# Side-chain replacements in a minibinder against aq_1857

An exposed run of β-strands poses an awkward chemical problem for a helical binder. It presents greasy side chains, charged groups and bare backbone close together, and any polar group that the binder covers must give up water and find another partner. The bacterial protein aq_1857 offered such a surface to a 78-residue minibinder.

Target sequence: MQEQAQQFIFKVTDKAVEEIKKVAQENNIENPILRIRVVPGGCSGFQYAMGFDDTVEEGDHVFEYDGVKVVIDPFSMPYVNGAELDYVVDFMGGGFTIRNPNATGSCGCGSSFSCG

Starting binder: SSPLYERIRRRVIRRMIRRGYIGDDGEYTPLEEYYIDFIARKVLRKVKESGDYSDEKIEKLIEKRFRYMAFFFKIHAQ

Backbone model:
Amino acid sequence: MQEQAQQFIFKVTDKAVEEIKKVAQENNIENPILRIRVVPGGCSGFQYAMGFDDTVEEGDHVFEYDGVKVVIDPFSMPYVNGAELDYVVDFMGGGFTIRNPNATGSCGCGSSFSCG
Amino acid sequence: SSPLYERIRRRVIRRMIRRGYIGDDGEYTPLEEYYIDFIARKVLRKVKESGDYSDEKIEKLIEKRFRYMAFFFKIHAQ
């Protein structure tokens, strides 16, 4: 029986990369690693936690866009497979959003990581 | 969990309460628990690596972690 390698995809827009670099610079972080994790909660049963990290752990999935590393732990990765991190600005202000094909309902409804 | 971890965790919680990120009622949402645990584990690792177990070192490491997280705490607090 031949086992096929699991392919994981996580996209980061140019706008999100630019904003991550801006926030990192404002906080004196030179080689930003953005960690994303799925956490129980919110209106669709889960929500996203984001934060800068200074290490990549064993088993992490790493996606690099223009010098920014986005790392996702092996538990979270299937939940966000095929998702896209964007930064959206409208007349109400700016925010990071994740467009996730695996999410149903309200987790795709706003420009923020929480459904509230 | 280790006595050192619990000492660090209590200091992380105290700092989060002082900053207004969480309430002081001893109950935490899963998201709050994740951030508390994440910061505490990172500080614990650095304390062990340095060999300096002083409260002063712990507080400095916690402050560094809060700088890494400050933007995201503000978003969640809104």

All structures and outcomes here were computed, so experiments might show different effects on binding.

The binder met the target through its second helix, which carried positions 30 to 45 of the interface, and its third, which carried 65 to 72. Each trial altered the best design so far, termed the current lead, and was compared with it. Replacements always refer to the binder, and the residues they contacted belong to the target.

## Tyr68Ile

Tyr68, in the third helix, rested against target Ile29 and Phe52. Should isoleucine be adopted here, the model predicted, the target would be held more weakly. Ile68 kept only Phe52, the binder shifted, and contacts with target Pro40, Gln47 and Asp53 disappeared. In this setting, the smaller side chain probably seated the helix less well.

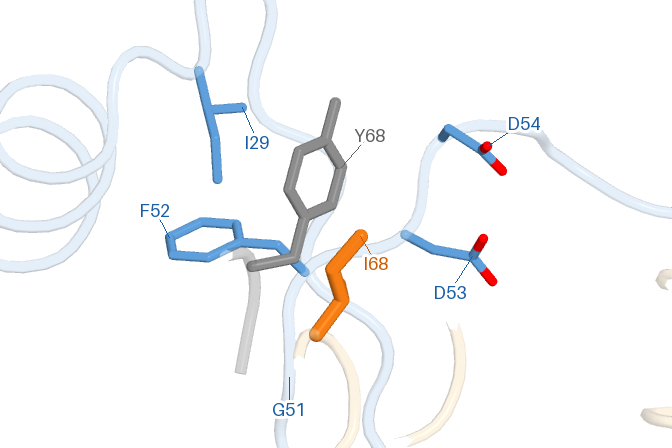
Tyr68Ile near target Ile29, Phe52 and Asp53, with the old side chain gray, the new one orange and target residues blue. In every panel, a dashed line is a polar contact in that particular model; the text follows the consensus of the predictions, so the two can differ.

## Phe73Leu

Phe73, also in the third helix, had no lasting contact with the target. In predicted binding, the leucine variant was improved, and it became the current lead. Leu73 made no steady contact either, but binder Arg67 gained hydrogen bonds to the backbone of target Asn27 and Asn28, while binder Pro30 loosened from target Pro40. The effect was presumably indirect, perhaps through packing within the binder.

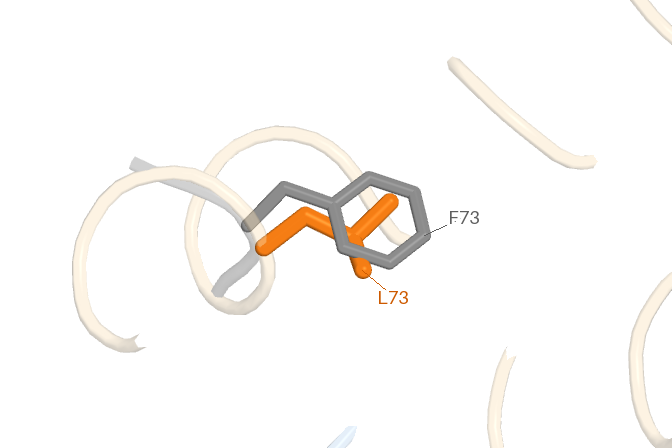
Phe73Leu, with no target residue near enough to be drawn.

## Tyr35Phe/Phe38His

In the second helix, Tyr35 touched target Ala49 and hydrogen-bonded to the Met50 backbone, while Phe38 lay against Arg35 and Asp53. The computed verdict was a greatly impaired binder. Phe35 kept Ala49 but, lacking a hydroxyl, lost the hydrogen bond, and His38 only grazed its partners. Either loss could have been responsible.

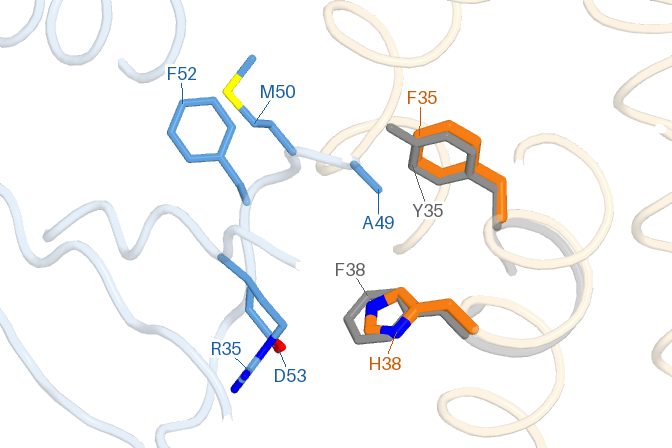
Tyr35Phe/Phe38His near target Arg35, Ala49, Met50 and Asp53.

## Arg65Trp/Tyr68His

Arg65 formed a salt bridge with target Asp54. Tyr68 now contacted Ile29 and Phe52 through Asp54, with a backbone-to-backbone hydrogen bond to Phe52. Against the target, this pair made for an essentially unchanged binder in the model, and was not kept. His68 preserved the Ile29 and Phe52 interactions, and Trp65 lay against Asp53 and Asp54, where its broad ring may have offset the lost salt bridge.

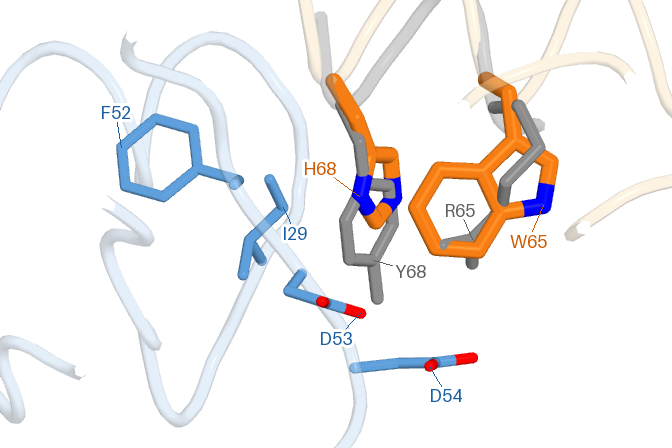
Arg65Trp/Tyr68His near target Ile29, Phe52, Asp53 and Asp54.

## Tyr34Trp

Tyr34, in the second helix, covered target Arg37, Val39 and Ala49. If tested, the tryptophan variant would be expected to fall behind the current lead. Trp34 reached the same partners and binder Pro30 regained target Pro40, but binder Arg67 lost Asn27 and Asn28. In this background, the larger ring may have disturbed the far end of the interface for little local gain.

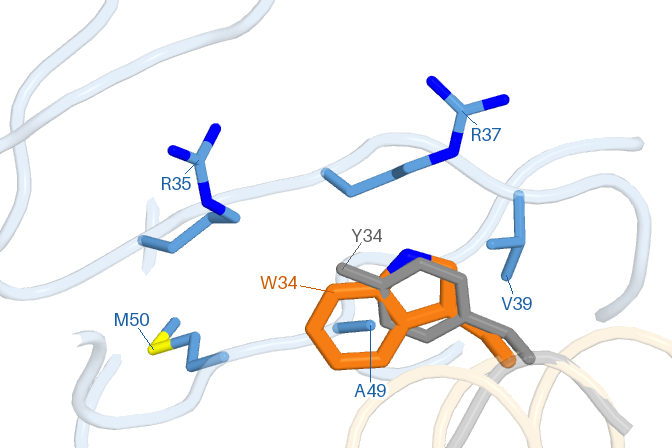
Tyr34Trp near target Arg37, Val39 and Ala49.

## Tyr34Gln/Lys42Arg/Tyr68Met

Alongside both tyrosines, this trial replaced Lys42, which formed salt bridges with target Asp53 and Glu57 and a hydrogen bond with Thr55. Binding was predicted to be far looser than the current lead's. The binder moved, Gln34 lost Ala49, and Met68 lost Ile29 and the backbone bond. Arg42 kept both salt bridges but approached the target's positive Arg35, so repulsion may have compounded the poorer packing.

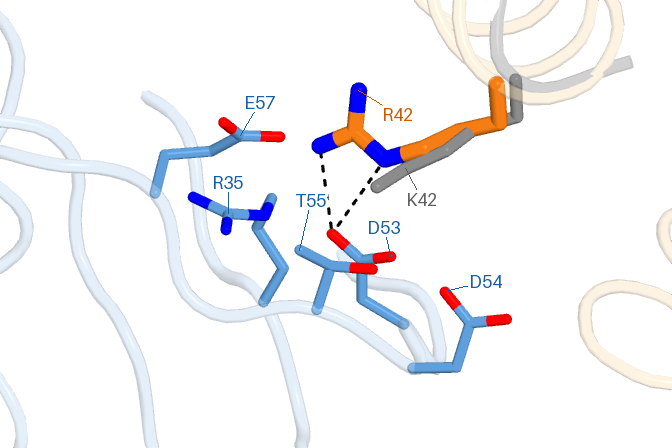
Lys42Arg near target Arg35, Asp53 and Glu57.

## Ser2Asn

Ser2 lay in the binder's N-terminal loop, without a steady target partner. Were asparagine adopted, the target would be held about equally tightly, according to the model. Asn2 likewise found no partner, consistent with a position outside the interface, and serine stayed.

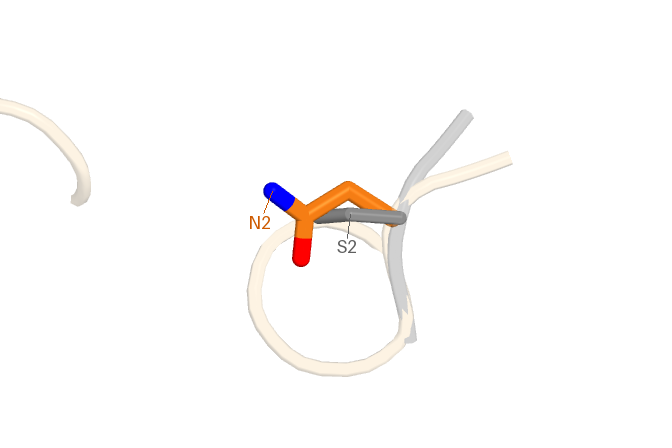
Ser2Asn, with no target residue within drawing range.

## Tyr35Trp/Phe71Val

Tyr35 engaged target Ala49 and the Met50 backbone, and Phe71, in the third helix, touched Val23 and Phe96. In terms of modelled binding, the variant was severely impaired. Trp35 lay over Met50 and Gly51 without the hydrogen bond, while Val71 exchanged Phe96 for Asn27. Both a polar anchor and an aromatic contact had gone, and their costs could not be separated.

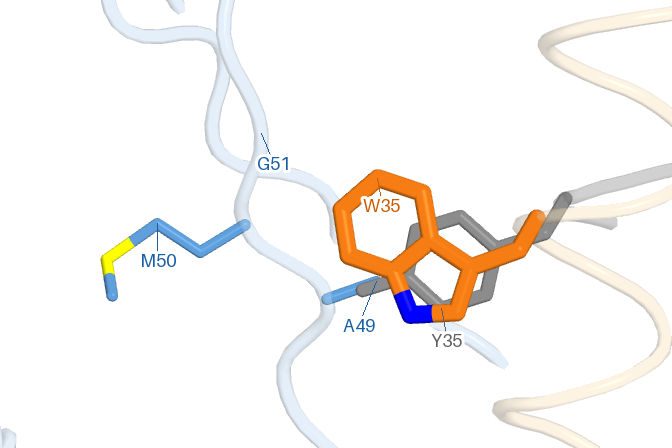
Tyr35Trp near target Ala49, Met50 and Gly51.

## Pro30Ile/Leu31Tyr/Tyr68Phe

Early in the second helix, Pro30 brushed target Val39 and Pro40, and Leu31 sat against Val39, Gln47 and Ala49. Tyr68 spanned Ile29 and Phe52 through Asp54. The prediction was of a much poorer binder. No reliable placement on the target emerged, leaving no contacts to explain the result, although crowding by Tyr31 was one possibility.

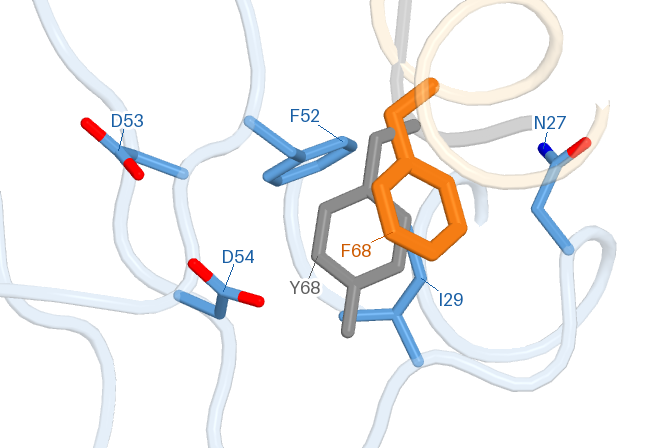
Tyr68Phe overlaid on the current lead's pose, near target Ile29, Phe52 and Asp54.

## Pro30Ala/Tyr35His/Lys42Arg

This trial replaced the lightly engaged Pro30, the Tyr35 bonded to target Met50, and the Lys42 paired with Asp53 and Glu57. Together these made for a far worse predicted binder. The binder shifted, Ala30 and His35 only skimmed the surface, and Arg42 again neared target Arg35. The missing Met50 bond and the like charges were both plausible causes, and new packing by binder Leu73 and Ile75 evidently did not compensate.

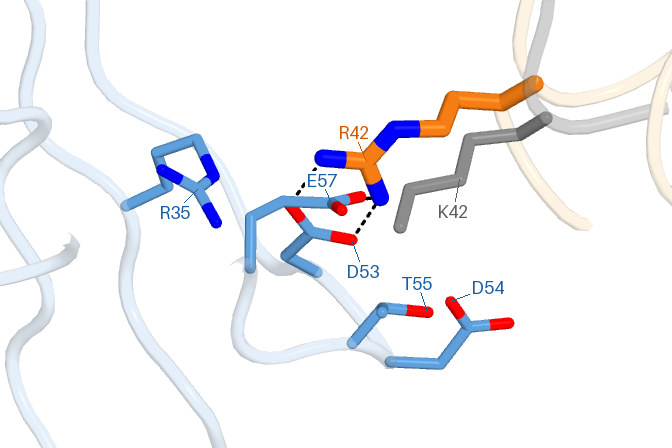
Lys42Arg beside target Arg35, Asp53, Thr55 and Glu57.

## Leu31Gln/Tyr34Asn/Phe38Leu

Leu31 and Tyr34 shared target Val39 and Ala49, while Phe38 met Arg35 and Asp53. In a test, this variant would be expected to trail the current lead. Gln31 touched Gln47 and hydrogen-bonded to the Tyr48 backbone, Asn34 kept only Val39, and Leu38 moved to Arg37. The new bond, even with a salt bridge from binder Lys46 to target Asp54, apparently could not repay the lost nonpolar coverage.

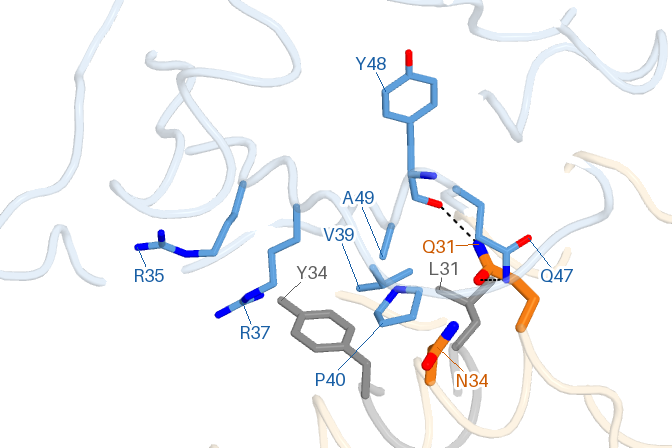
Leu31Gln/Tyr34Asn near target Val39, Gln47, Tyr48 and Ala49.

## Pro30Ile/Phe38Val

Pro30 lay just within reach of target Val39 and Pro40, and Phe38 rested on Arg35 and Asp53. Binding was computed as likely looser than the current lead's. Ile30 settled against Pro40, but Val38 had no stable partner, suggesting that valine was too short to reach the strands.

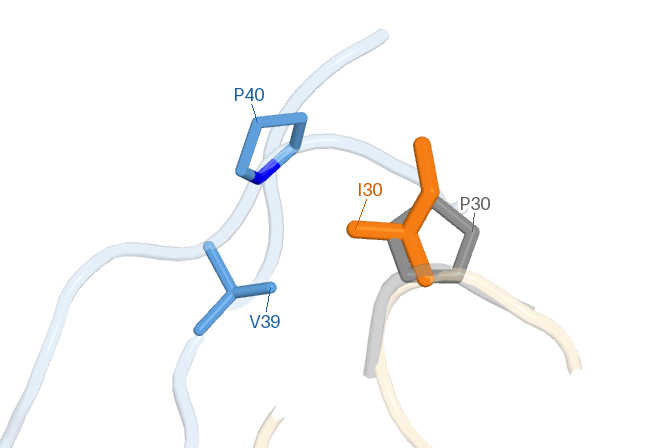
Pro30Ile near target Val39 and Pro40.

## Lys42Leu/Arg45Asn/Arg65Ala

These basic residues faced the target's acidic loop: Lys42 paired with Asp53 and Glu57, Arg45 with Glu57, and Arg65 with Asp54. Should all be replaced in this way, the target would be held far more weakly, by prediction. The model found no trustworthy bound arrangement. Since an earlier variant had tolerated losing Arg65, the likelier cause was the loss of Lys42 or of so much positive charge at once.

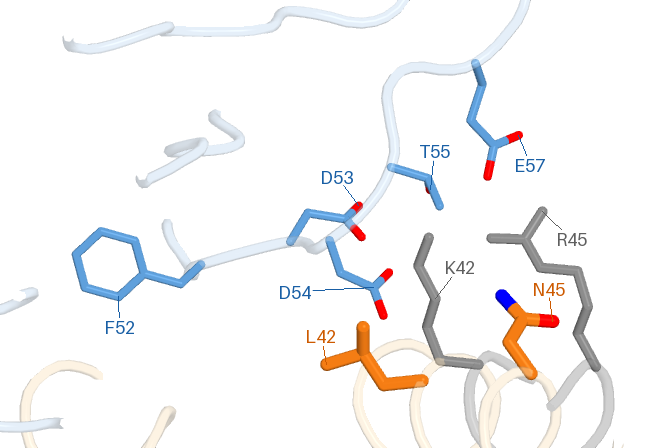
Lys42Leu/Arg45Asn near target Asp53, Thr55 and Glu57.

## Tyr34Trp/Tyr68Ile/Met69Asn

Tyr34 covered target Arg37, Val39 and Ala49, Tyr68 lay across Ile29 and Phe52 through Asp54, and neighbouring Met69 touched Gly51. Predicted binding was improved, and this variant became the current lead. Trp34 added Arg35 and Met50 to its partners, Ile68 met Asn27, Ile29 and Phe52, and Asn69 kept Gly51 while hydrogen-bonding to the Phe52 backbone. Binder Phe38 moved onto Gly51 and Phe52, although Arg45 lost target Glu57.

Tyr34Trp and Tyr68Ile had each been unfavourable alone, so their value seemed to depend on context. The new backbone bond may have seated the helices so that both fitted, but Met69Asn was never tried by itself.

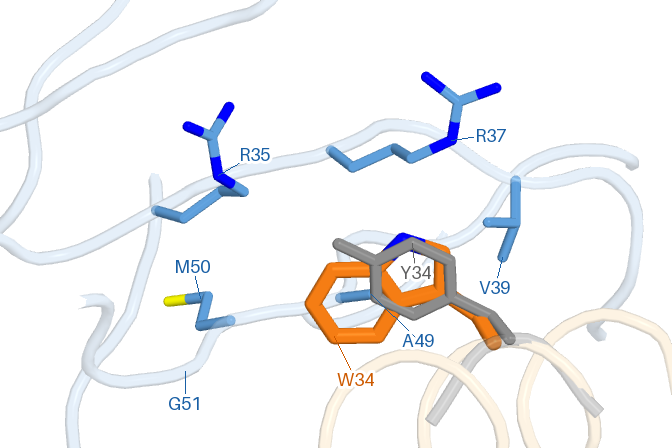
Tyr34Trp near target Arg35, Arg37, Val39, Ala49 and Met50.

## Leu31Met/Phe72Gln

Leu31 now touched target Val39 and Ala49. Phe72, in the third helix, nestled among Leu34, Met50, Gly51, Phe52 and Phe96. The model's verdict was a strongly impaired binder. Met31 added Gln47, but Gln72 withdrew to Ala49 and Met50, bonding to the Met50 backbone as binder Tyr35 lost its own bond there. A polar amide was probably a poor substitute for a ring in this hydrophobic patch.

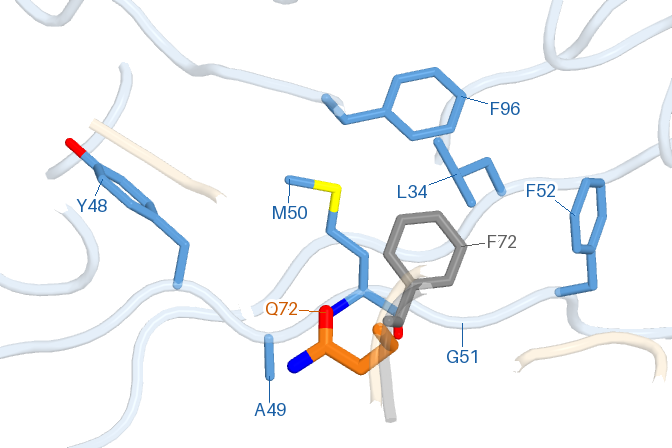
Phe72Gln near target Leu34, Met50, Phe52 and Phe96.

## Asn69Asp/Phe72Tyr

Asn69 touched target Gly51 and bonded to the Phe52 backbone, beside the patch filled by Phe72. These replacements made for a much worse binder in the calculation. The binder shifted, Tyr72 only grazed Met50 and Phe96, and binder Arg65 lost target Asp54, although Asp69 kept the backbone bond. The added hydroxyl may have suited the greasy patch badly, or the new negative charge may have been repelled by the acidic loop.

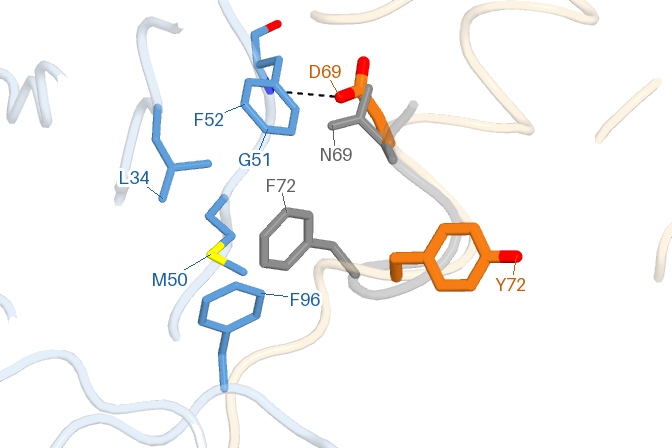
Asn69Asp/Phe72Tyr near target Met50, Gly51, Phe52 and Phe96.

## Arg45Tyr/Phe72Val

Arg45 now formed a salt bridge with target Asp54 and a hydrogen bond with Thr55, while Phe72 occupied the hydrophobic patch. If tested, the variant would be expected to finish behind the current lead. Tyr45 had no steady partner, and Val72 retained only Met50. Valine was suitably nonpolar but probably too small.

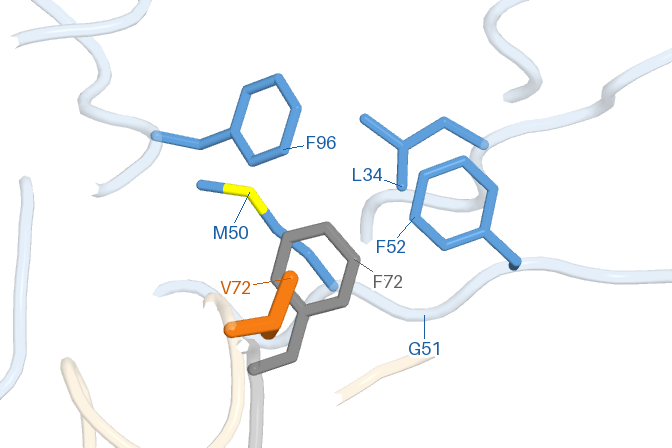
Phe72Val near target Leu34, Met50, Phe52 and Phe96.

## Arg45Met

Here the arginine bonded to target Asp54 and Thr55 was replaced alone. Predicted binding was roughly on par with the current lead, which was retained. Met45 merely rested against Asp54, so this salt bridge appeared dispensable. That pointed to Phe72Val as the likelier burden in the preceding trial.

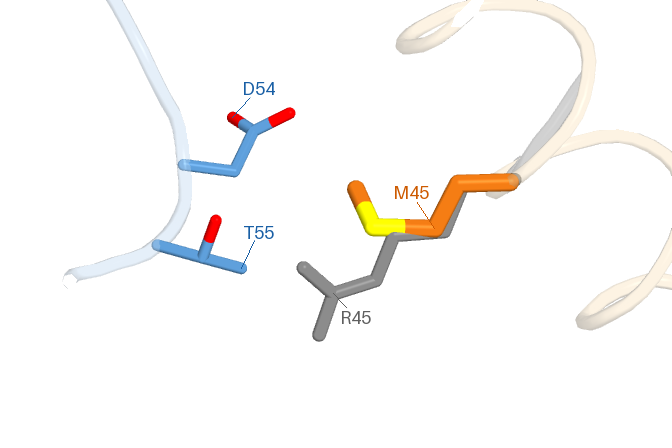
Arg45Met near target Asp54 and Thr55.

## Leu31Ile/Lys64Arg

Leu31 contacted target Val39 and Ala49, and Lys64, in the third helix, only just reached Asn27. With both replacements adopted, the model held the target more tightly, and the variant became the current lead. Ile31 added Gln47, and Arg64 hydrogen-bonded to the Asn27 backbone. Branched packing at one end of the interface and a far-reaching donor at the other could each have helped.

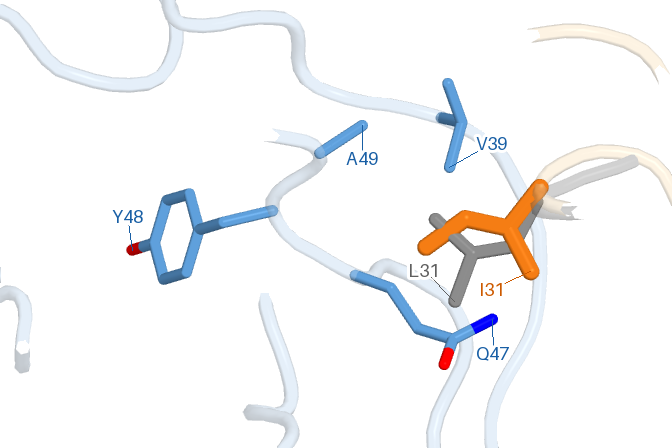
Leu31Ile near target Val39, Gln47 and Ala49.

## What the target asked of a binder

The best design carried Leu31Ile/Tyr34Trp/Lys64Arg/Tyr68Ile/Met69Asn/Phe73Leu. It was predicted to bind far better than the starting design, through a confidently modelled interface.

Final binder: SSPLYERIRRRVIRRMIRRGYIGDDGEYTPIEEWYIDFIARKVLRKVKESGDYSDEKIEKLIERRFRINAFFLKIHAQ

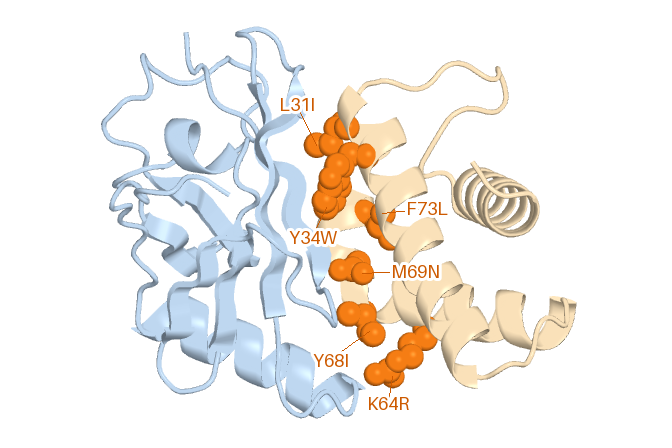
The final complex, with the target pale blue, the binder pale orange and side chains differing from the start as orange spheres.

The predictions favoured broad nonpolar coverage of the strands. Binder Phe72 filled the patch around target Leu34, Met50 and Phe52, with Phe71 beside it on Phe96. Ile31 and Trp34 covered target Val39 and Ala49, and Phe38 reached Gly51 through Asp53. Trp34 and Ile68 were favoured only when introduced together with Asn69, while the benefit of Leu73 appeared indirect.

The favoured designs also supplied partners for exposed backbone: binder Tyr35 for target Met50, Asn69 for Phe52 and Arg64 for Asn27. They kept positive charge facing target Asp53 and Asp54, including Lys42, although Arg45 and Arg65 could each be lost in some variant without evident cost.

The predictions argued against replacing Tyr35, against smaller or more polar side chains at 34, 38 and 72, against arginine at 42 near target Arg35, and against stripping the basic residues together. These cautions came from combined replacements, so they were firmer as a pattern than as judgements on any single residue.